Student: What surface does this minibinder cover on its target, the osmotically inducible protein OsmC from Actinomycetes?

The target sequence is MKAHGSASWHGSWREGGGQLSTASGSMHAVGYTYASRFESTDGVSPEELLAASYAGCLNQAFANAFGWGNFIAERIDTTVEVETLLGMPDGPPGRIHITMRASVDGITESQFTGLTNAAKNGCLIGRMLGVTSTMDAQLITSAPAGACTAGEA

The starting binder is GEFERAFRKLKAHAGPDQQESVRVARRIARAKTDDQFYAAMGDMQGLMEAEEDHEMMDLGQDLRKAAFKEWVENN

Structure prediction before any mutation:
Amino acid sequence: MKAHGSASWHGSWREGGGQLSTASGSMHAVGYTYASRFESTDGVSPEELLAASYAGCLNQAFANAFGWGNFIAERIDTTVEVETLLGMPDGPPGRIHITMRASVDGITESQFTGLTNAAKNGCLIGRMLGVTSTMDAQLITSAPAGACTAGEA
Amino acid sequence: GEFERAFRKLKAHAGPDQQESVRVARRIARAKTDDQFYAAMGDMQGLMEAEEDHEMMDLGQDLRKAAFKEWVENN
């Protein structure tokens, strides 16, 4: 399986700008700059695109692992934090932290922990990156909004 | 049982360049702790995600489903 992404850049590192695209067209000439990457201004950054791609891969790996026990998640929400550790020549260049929450009927806490750890270990993008990552995975209950909320106020 | 049958099918199908899958399947069979079991299961999933042989992918999925069922029944 092949996937293609592209980027262009014009001007200097500090004053220029660039665009990012995917062959599918799901991203089309999305702008980015020094400021969007290093100063947290509007626009995308390479780091947040990496984080989103890994979160997407993880959700599919989680869903597949739940399927080994015939579990179907009602919802899986994953956030990936990518931090670059600049100026550390002897340390790791970055770190990744995964926060995951899922609602899965019929699964036990022990099964949930095992299956989510297996999915993290087997996720292809995670294996390609080779960076140390940590994960906080929690099984949540699927309760309707407002249900049993006598103390809501 | 079901796992033993799935393992035999995977082993019989695996070519010379797929022997890592047989080794990981054996690790699943010999796991003694949750940590060992789920680590081997995750490694099998990683191998199957990189696999181009669709029959091997199906055999790997069948093996993991059977392995999980047996693990839950025995632990």

Tutor: It covers a mostly helical patch that includes target W68, L115, N121 and R127, using its own third and fourth helices. Every structure and binding verdict here comes from computation rather than measurement.

Student: Each trial edits the best design so far, the incumbent. Is binder edit Q45→V better, worse or a tie?

Tutor: Worse, by prediction. Q45, in helix 3, rests against target N64 and W68. Valine keeps W68 but trades N64 for G122. Its short, branched side chain may fill this space poorly, and new contacts elsewhere do not compensate.

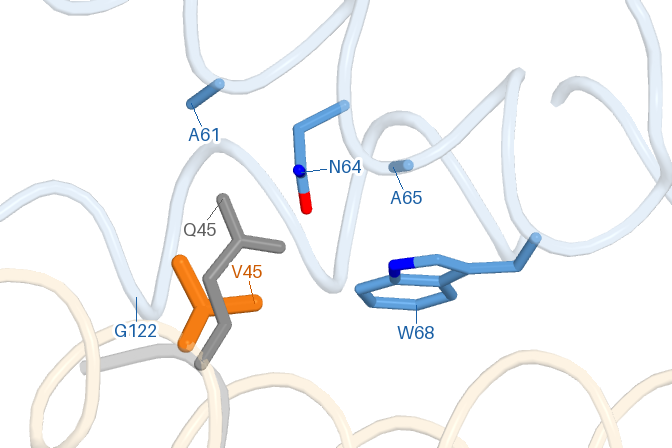
Binder Q45→V, with the old side chain gray, the new one orange, and target A61, N64, A65, W68 and G122 blue. These views use one predicted model apiece and draw its polar contacts as dashes; the description keeps to bonds found in a majority of the models.

Student: If the incumbent acquires R64→M, which way does binding move?

Tutor: Probably nowhere; the prediction stays flat, so the edit is dropped. Both side chains lean from helix 4 onto target W68, suggesting that this contact needs no positive charge.

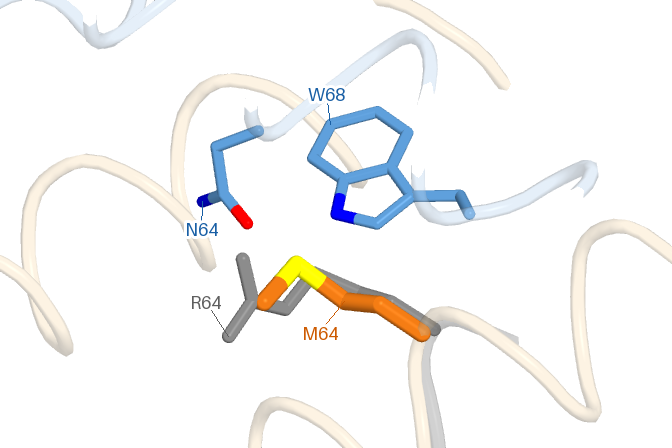
Binder R64→M beside target N64 and W68.

Student: Does F68→V leave binding intact?

Tutor: No, predicted binding falls sharply. Binder F68, in helix 4, nestles among target W68, G69, F71, Q111 and L115. The valine variant cannot be placed reliably, so its contacts are unknown, but valine is presumably too small to span that patch.

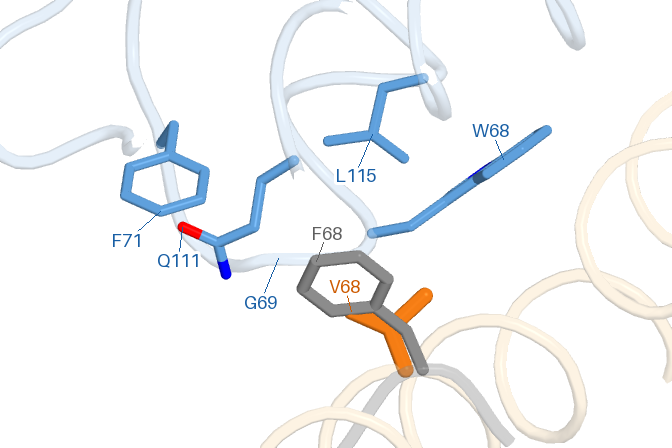
Binder F68→V with target W68, G69, F71, Q111 and L115.

Student: How would you tag D43→Y?

Tutor: Predicted worse. D43, in helix 3, makes a hydrogen bond to target N121 and a salt bridge with R127. Tyrosine merely lies against R127, and binder E49 also loses its bond to the target L124 backbone. A neutral ring seems a poor substitute for the charge pair.

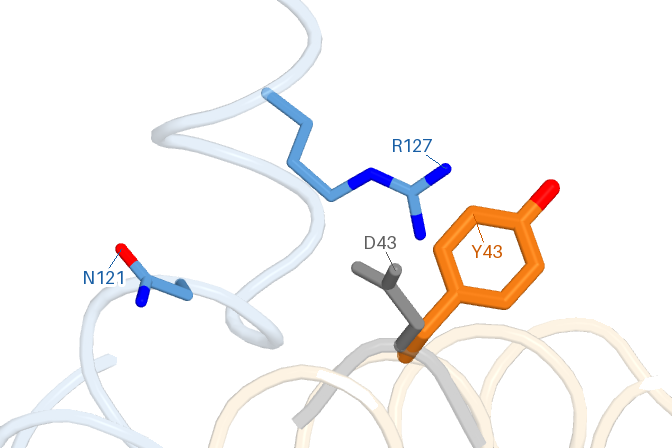
Binder D43→Y near target N121 and R127.

Student: Suppose the incumbent takes Y38→N. Where does binding go?

Tutor: Steeply downward in the prediction. The Y38 ring, in helix 3, covers target G114, L115 and A118. With asparagine, no dependable arrangement emerges. Glycine and alanine leave a shallow surface that probably suits a broad ring better than a short amide.

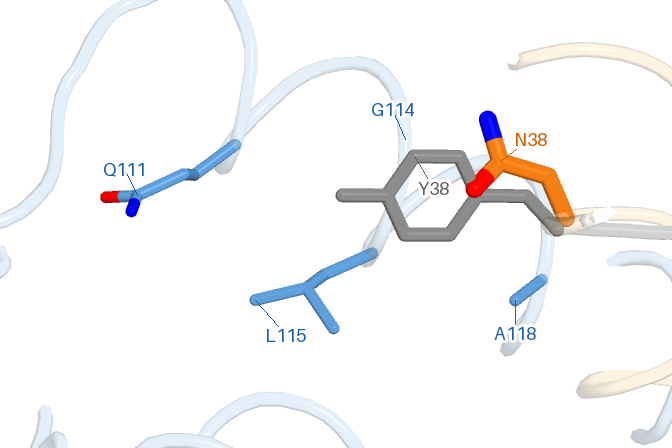
Binder Y38→N, laid onto the earlier design's pose, with target Q111, G114, L115 and A118.

Student: Does binding survive E49→L together with K65→Y?

Tutor: Yes, it is predicted to be essentially untouched, and the incumbent stays. In helix 3, leucine gives up E49's hydrogen bond to the target L124 backbone and only grazes G122. In helix 4, tyrosine keeps K65's contact with target W68, touches G67 and bonds to its backbone. A loss and a gain may cancel, but neither edit is tested alone.

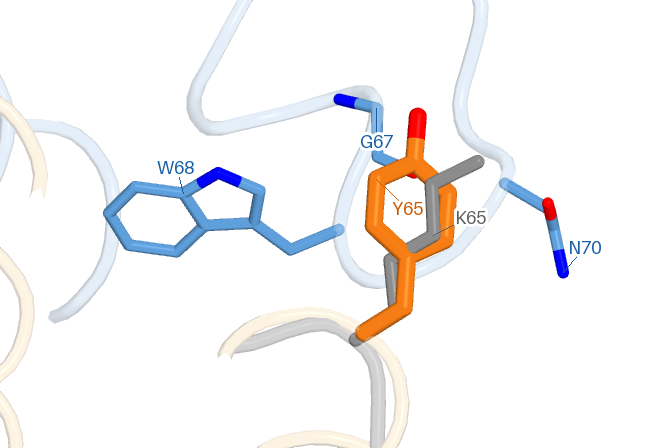
Binder K65→Y beside target G67, W68 and N70.

Student: Better, worse or a tie for Q61→N?

Tutor: Worse, as modelled. Binder Q61, in helix 4, just brushes target N64 and W68, while the shorter asparagine holds no lasting contact. Reach may matter, though so faint a contact hardly explains the result.

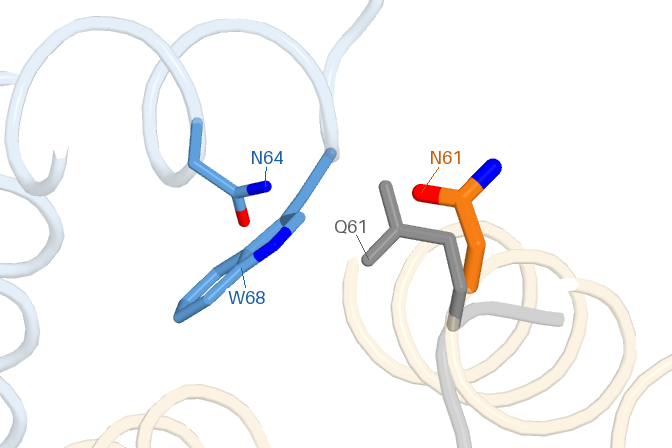
Binder Q61→N near target N64 and W68.

Student: Which direction would G42→Y send binding?

Tutor: Far downward, the prediction says. Binder G42, in helix 3, sits at the edge of contact with target W68, A118, N121 and G122. The tyrosine variant has no trustworthy placement. Glycine probably lets the helix approach closely, leaving no room for a ring.

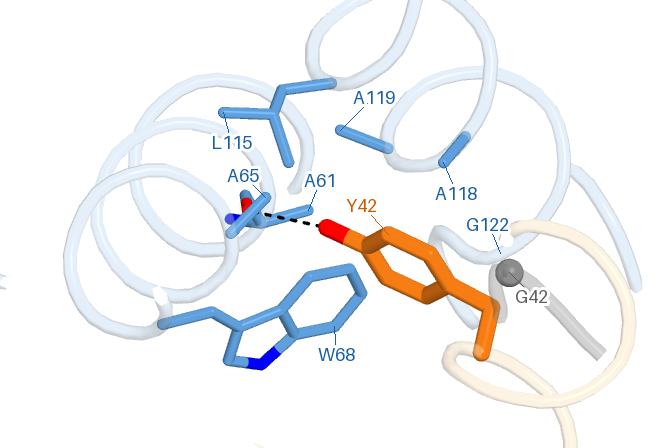
Binder G42→Y among target A65, W68, A118, A119 and G122.

Student: Does E49→M leave binding intact?

Tutor: Yes, and predicted binding improves, making this the incumbent. Methionine exchanges the backbone hydrogen bond at target L124 for side-chain packing against L124 and N64. Binder Q45 also gains contact with target A61, and binder R64 bonds to target N64. A long, flexible, nonpolar chain may reach where leucine does not, although leucine is only tried alongside another edit.

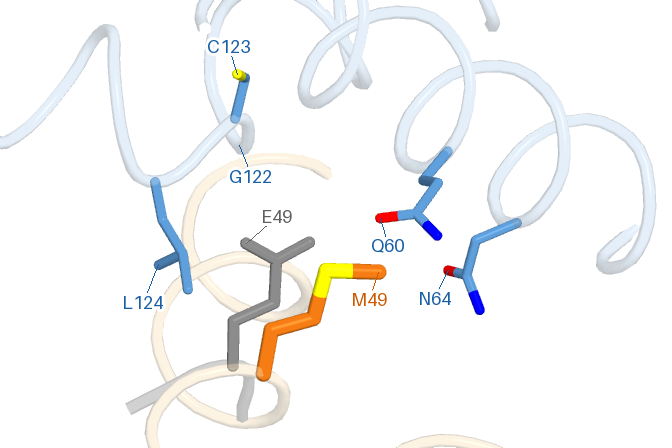
Binder E49→M with target Q60, N64, G122, C123 and L124.

Student: With M49 in place, what tag does Y38→N get?

Tutor: Far worse again, by prediction. The ring over target G114, L115 and A118 is gone, and the binder again finds no convincing position. M49 apparently cannot make up for it.

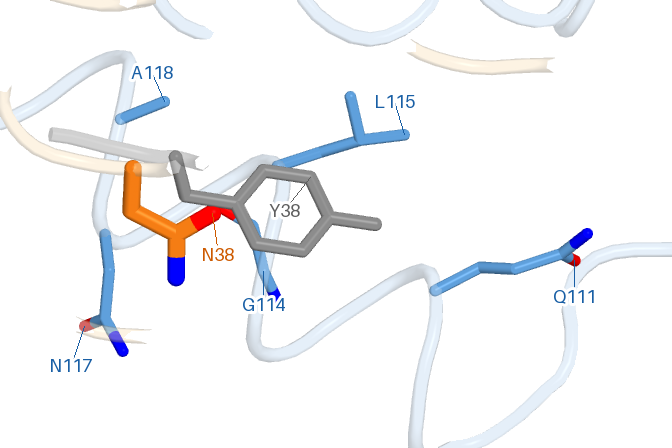
Binder Y38→N beside target Q111, G114, L115, N117 and A118.

Student: If the incumbent acquires M41→F and V72→T, how does binding move?

Tutor: It is expected to drop a long way. Binder M41, in helix 3, presses against target W68, while V72, in helix 4, skims target Q111. The variant's placement is too uncertain to read. A rigid ring might crowd W68, but either edit could be responsible.

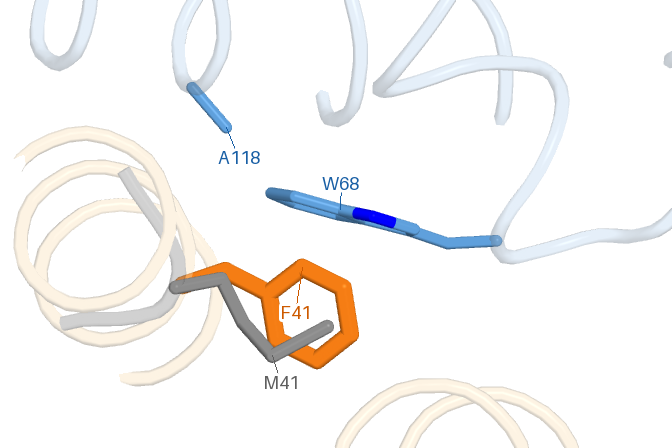
Binder M41→F near target W68 and A118.

Student: Does binding hold up under G42→S with K65→R?

Tutor: No, it is predicted to suffer badly. Arginine keeps lysine's contact with target W68, and serine adds hydrogen bonds to the target A118 and G122 backbones. Yet binder Y38 loses target L115, and binder A39 and D43 lose their bonds to N121. Even serine may wedge the helices apart, which would fit G42→Y, though K65→R could contribute.

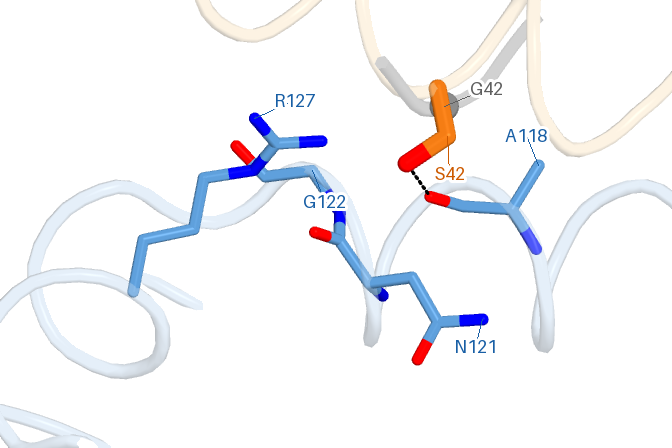
Binder G42→S with target A118, N121, G122 and R127.

Student: Is Q45→M better, worse or a tie?

Tutor: Better in the prediction, so it joins M49 in the incumbent. Before the edit, Q45 touches target A61 and W68 and hydrogen bonds to N64 and the A61 backbone. Methionine forgoes those bonds and settles among target A61, N64, A65, W68, A119 and G122. Given valine's result, the hollow seems to reward nonpolar character when it comes with length.

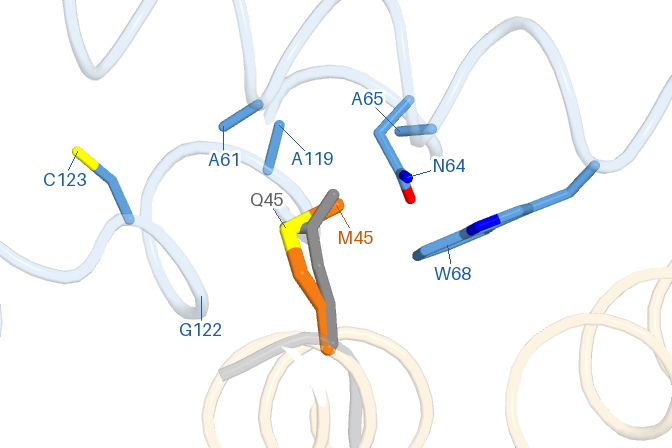
Binder Q45→M among target A61, N64, A65, W68, A119 and G122.

Student: Where would A39→Q plus R64→L take binding?

Tutor: Upward, as computed, and both edits carry forward. In helix 3, glutamine keeps A39's backbone hydrogen bond to target N121 and adds a side-chain bond to it. Leucine stays against target W68 but loses arginine's bond to target N64. Binder loop residue E52 also bonds to the target M1 backbone. The edits share the credit, since neither is isolated.

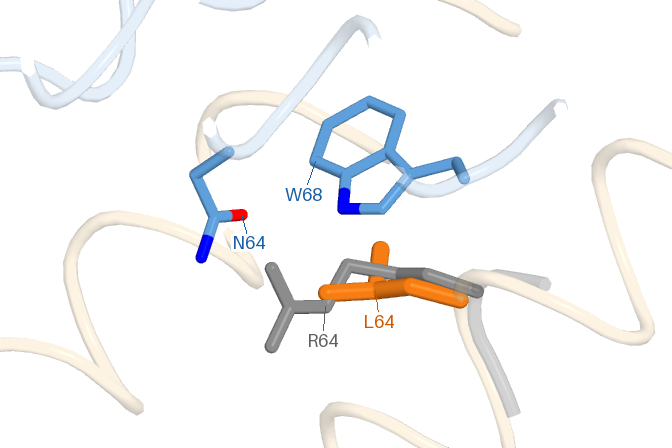
Binder R64→L beside target N64 and W68.

Student: Does M45→A leave binding intact?

Tutor: No, it impairs predicted binding. Alanine retains target W68 but loses A61, N64, A65, A119 and G122. A new hydrogen bond from binder Q61 to W68 does not recover the loss, which supports the idea that this hollow needs filling.

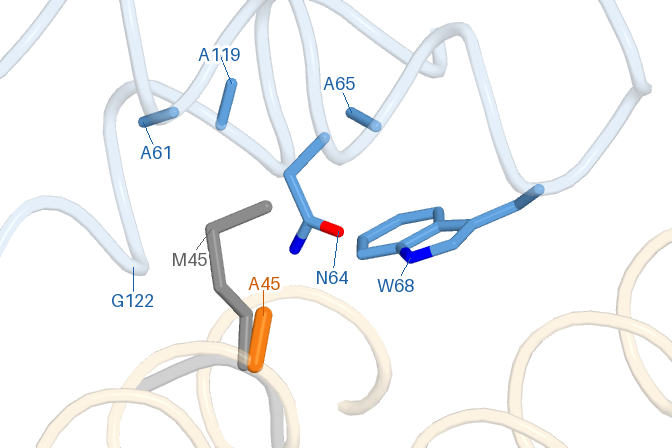
Binder M45→A with target A61, N64, A65, W68, A119 and G122.

Student: What tag goes on F68→L?

Tutor: Predicted worse. Leucine still meets target W68 but no longer reaches G69, F71, Q111 or L115. As with valine, being nonpolar seems insufficient without the ring's breadth.

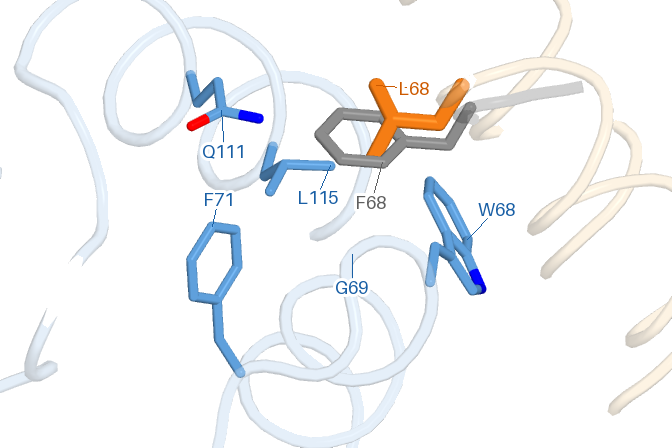
Binder F68→L near target W68, G69, F71, Q111 and L115.

Student: Which design is best overall?

Tutor: The one carrying A39→Q, Q45→M, E49→M and R64→L. It is predicted to bind far better than the start, with a confidently modelled interface.

Its sequence is GEFERAFRKLKAHAGPDQQESVRVARRIARAKTDDQFYQAMGDMMGLMMAEEDHEMMDLGQDLLKAAFKEWVENN

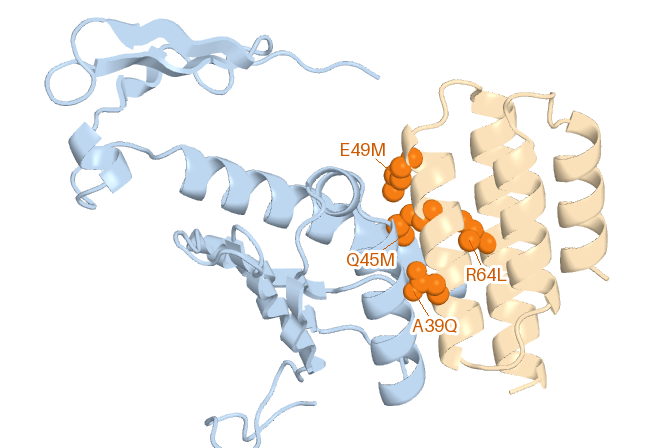
The final complex, with the target pale blue, the binder pale orange and side chains changed from the start as orange spheres.

Student: What does this target want from a binder?

Tutor: The predictions favor aromatic rings at binder positions 38 and 68, with Y38 over target G114, L115 and A118, and F68 spanning from target W68 to L115. They favor long, flexible, nonpolar side chains at binder 45, in the hollow beside target W68, and at 49, against target N64 and L124. Binder M41, L64 and K65 further surround target W68. Polar groups belong opposite target N121 and R127, where binder D43 supplies a negative charge and Q39 adds hydrogen bonding, though its separate value is unknown.

They also favor keeping glycine at binder 42. They argue against shrinking the side chains at binder 38, 45, 61 or 68, giving up the salt bridge, or adding hydrogen bonds at the expense of the surrounding fit.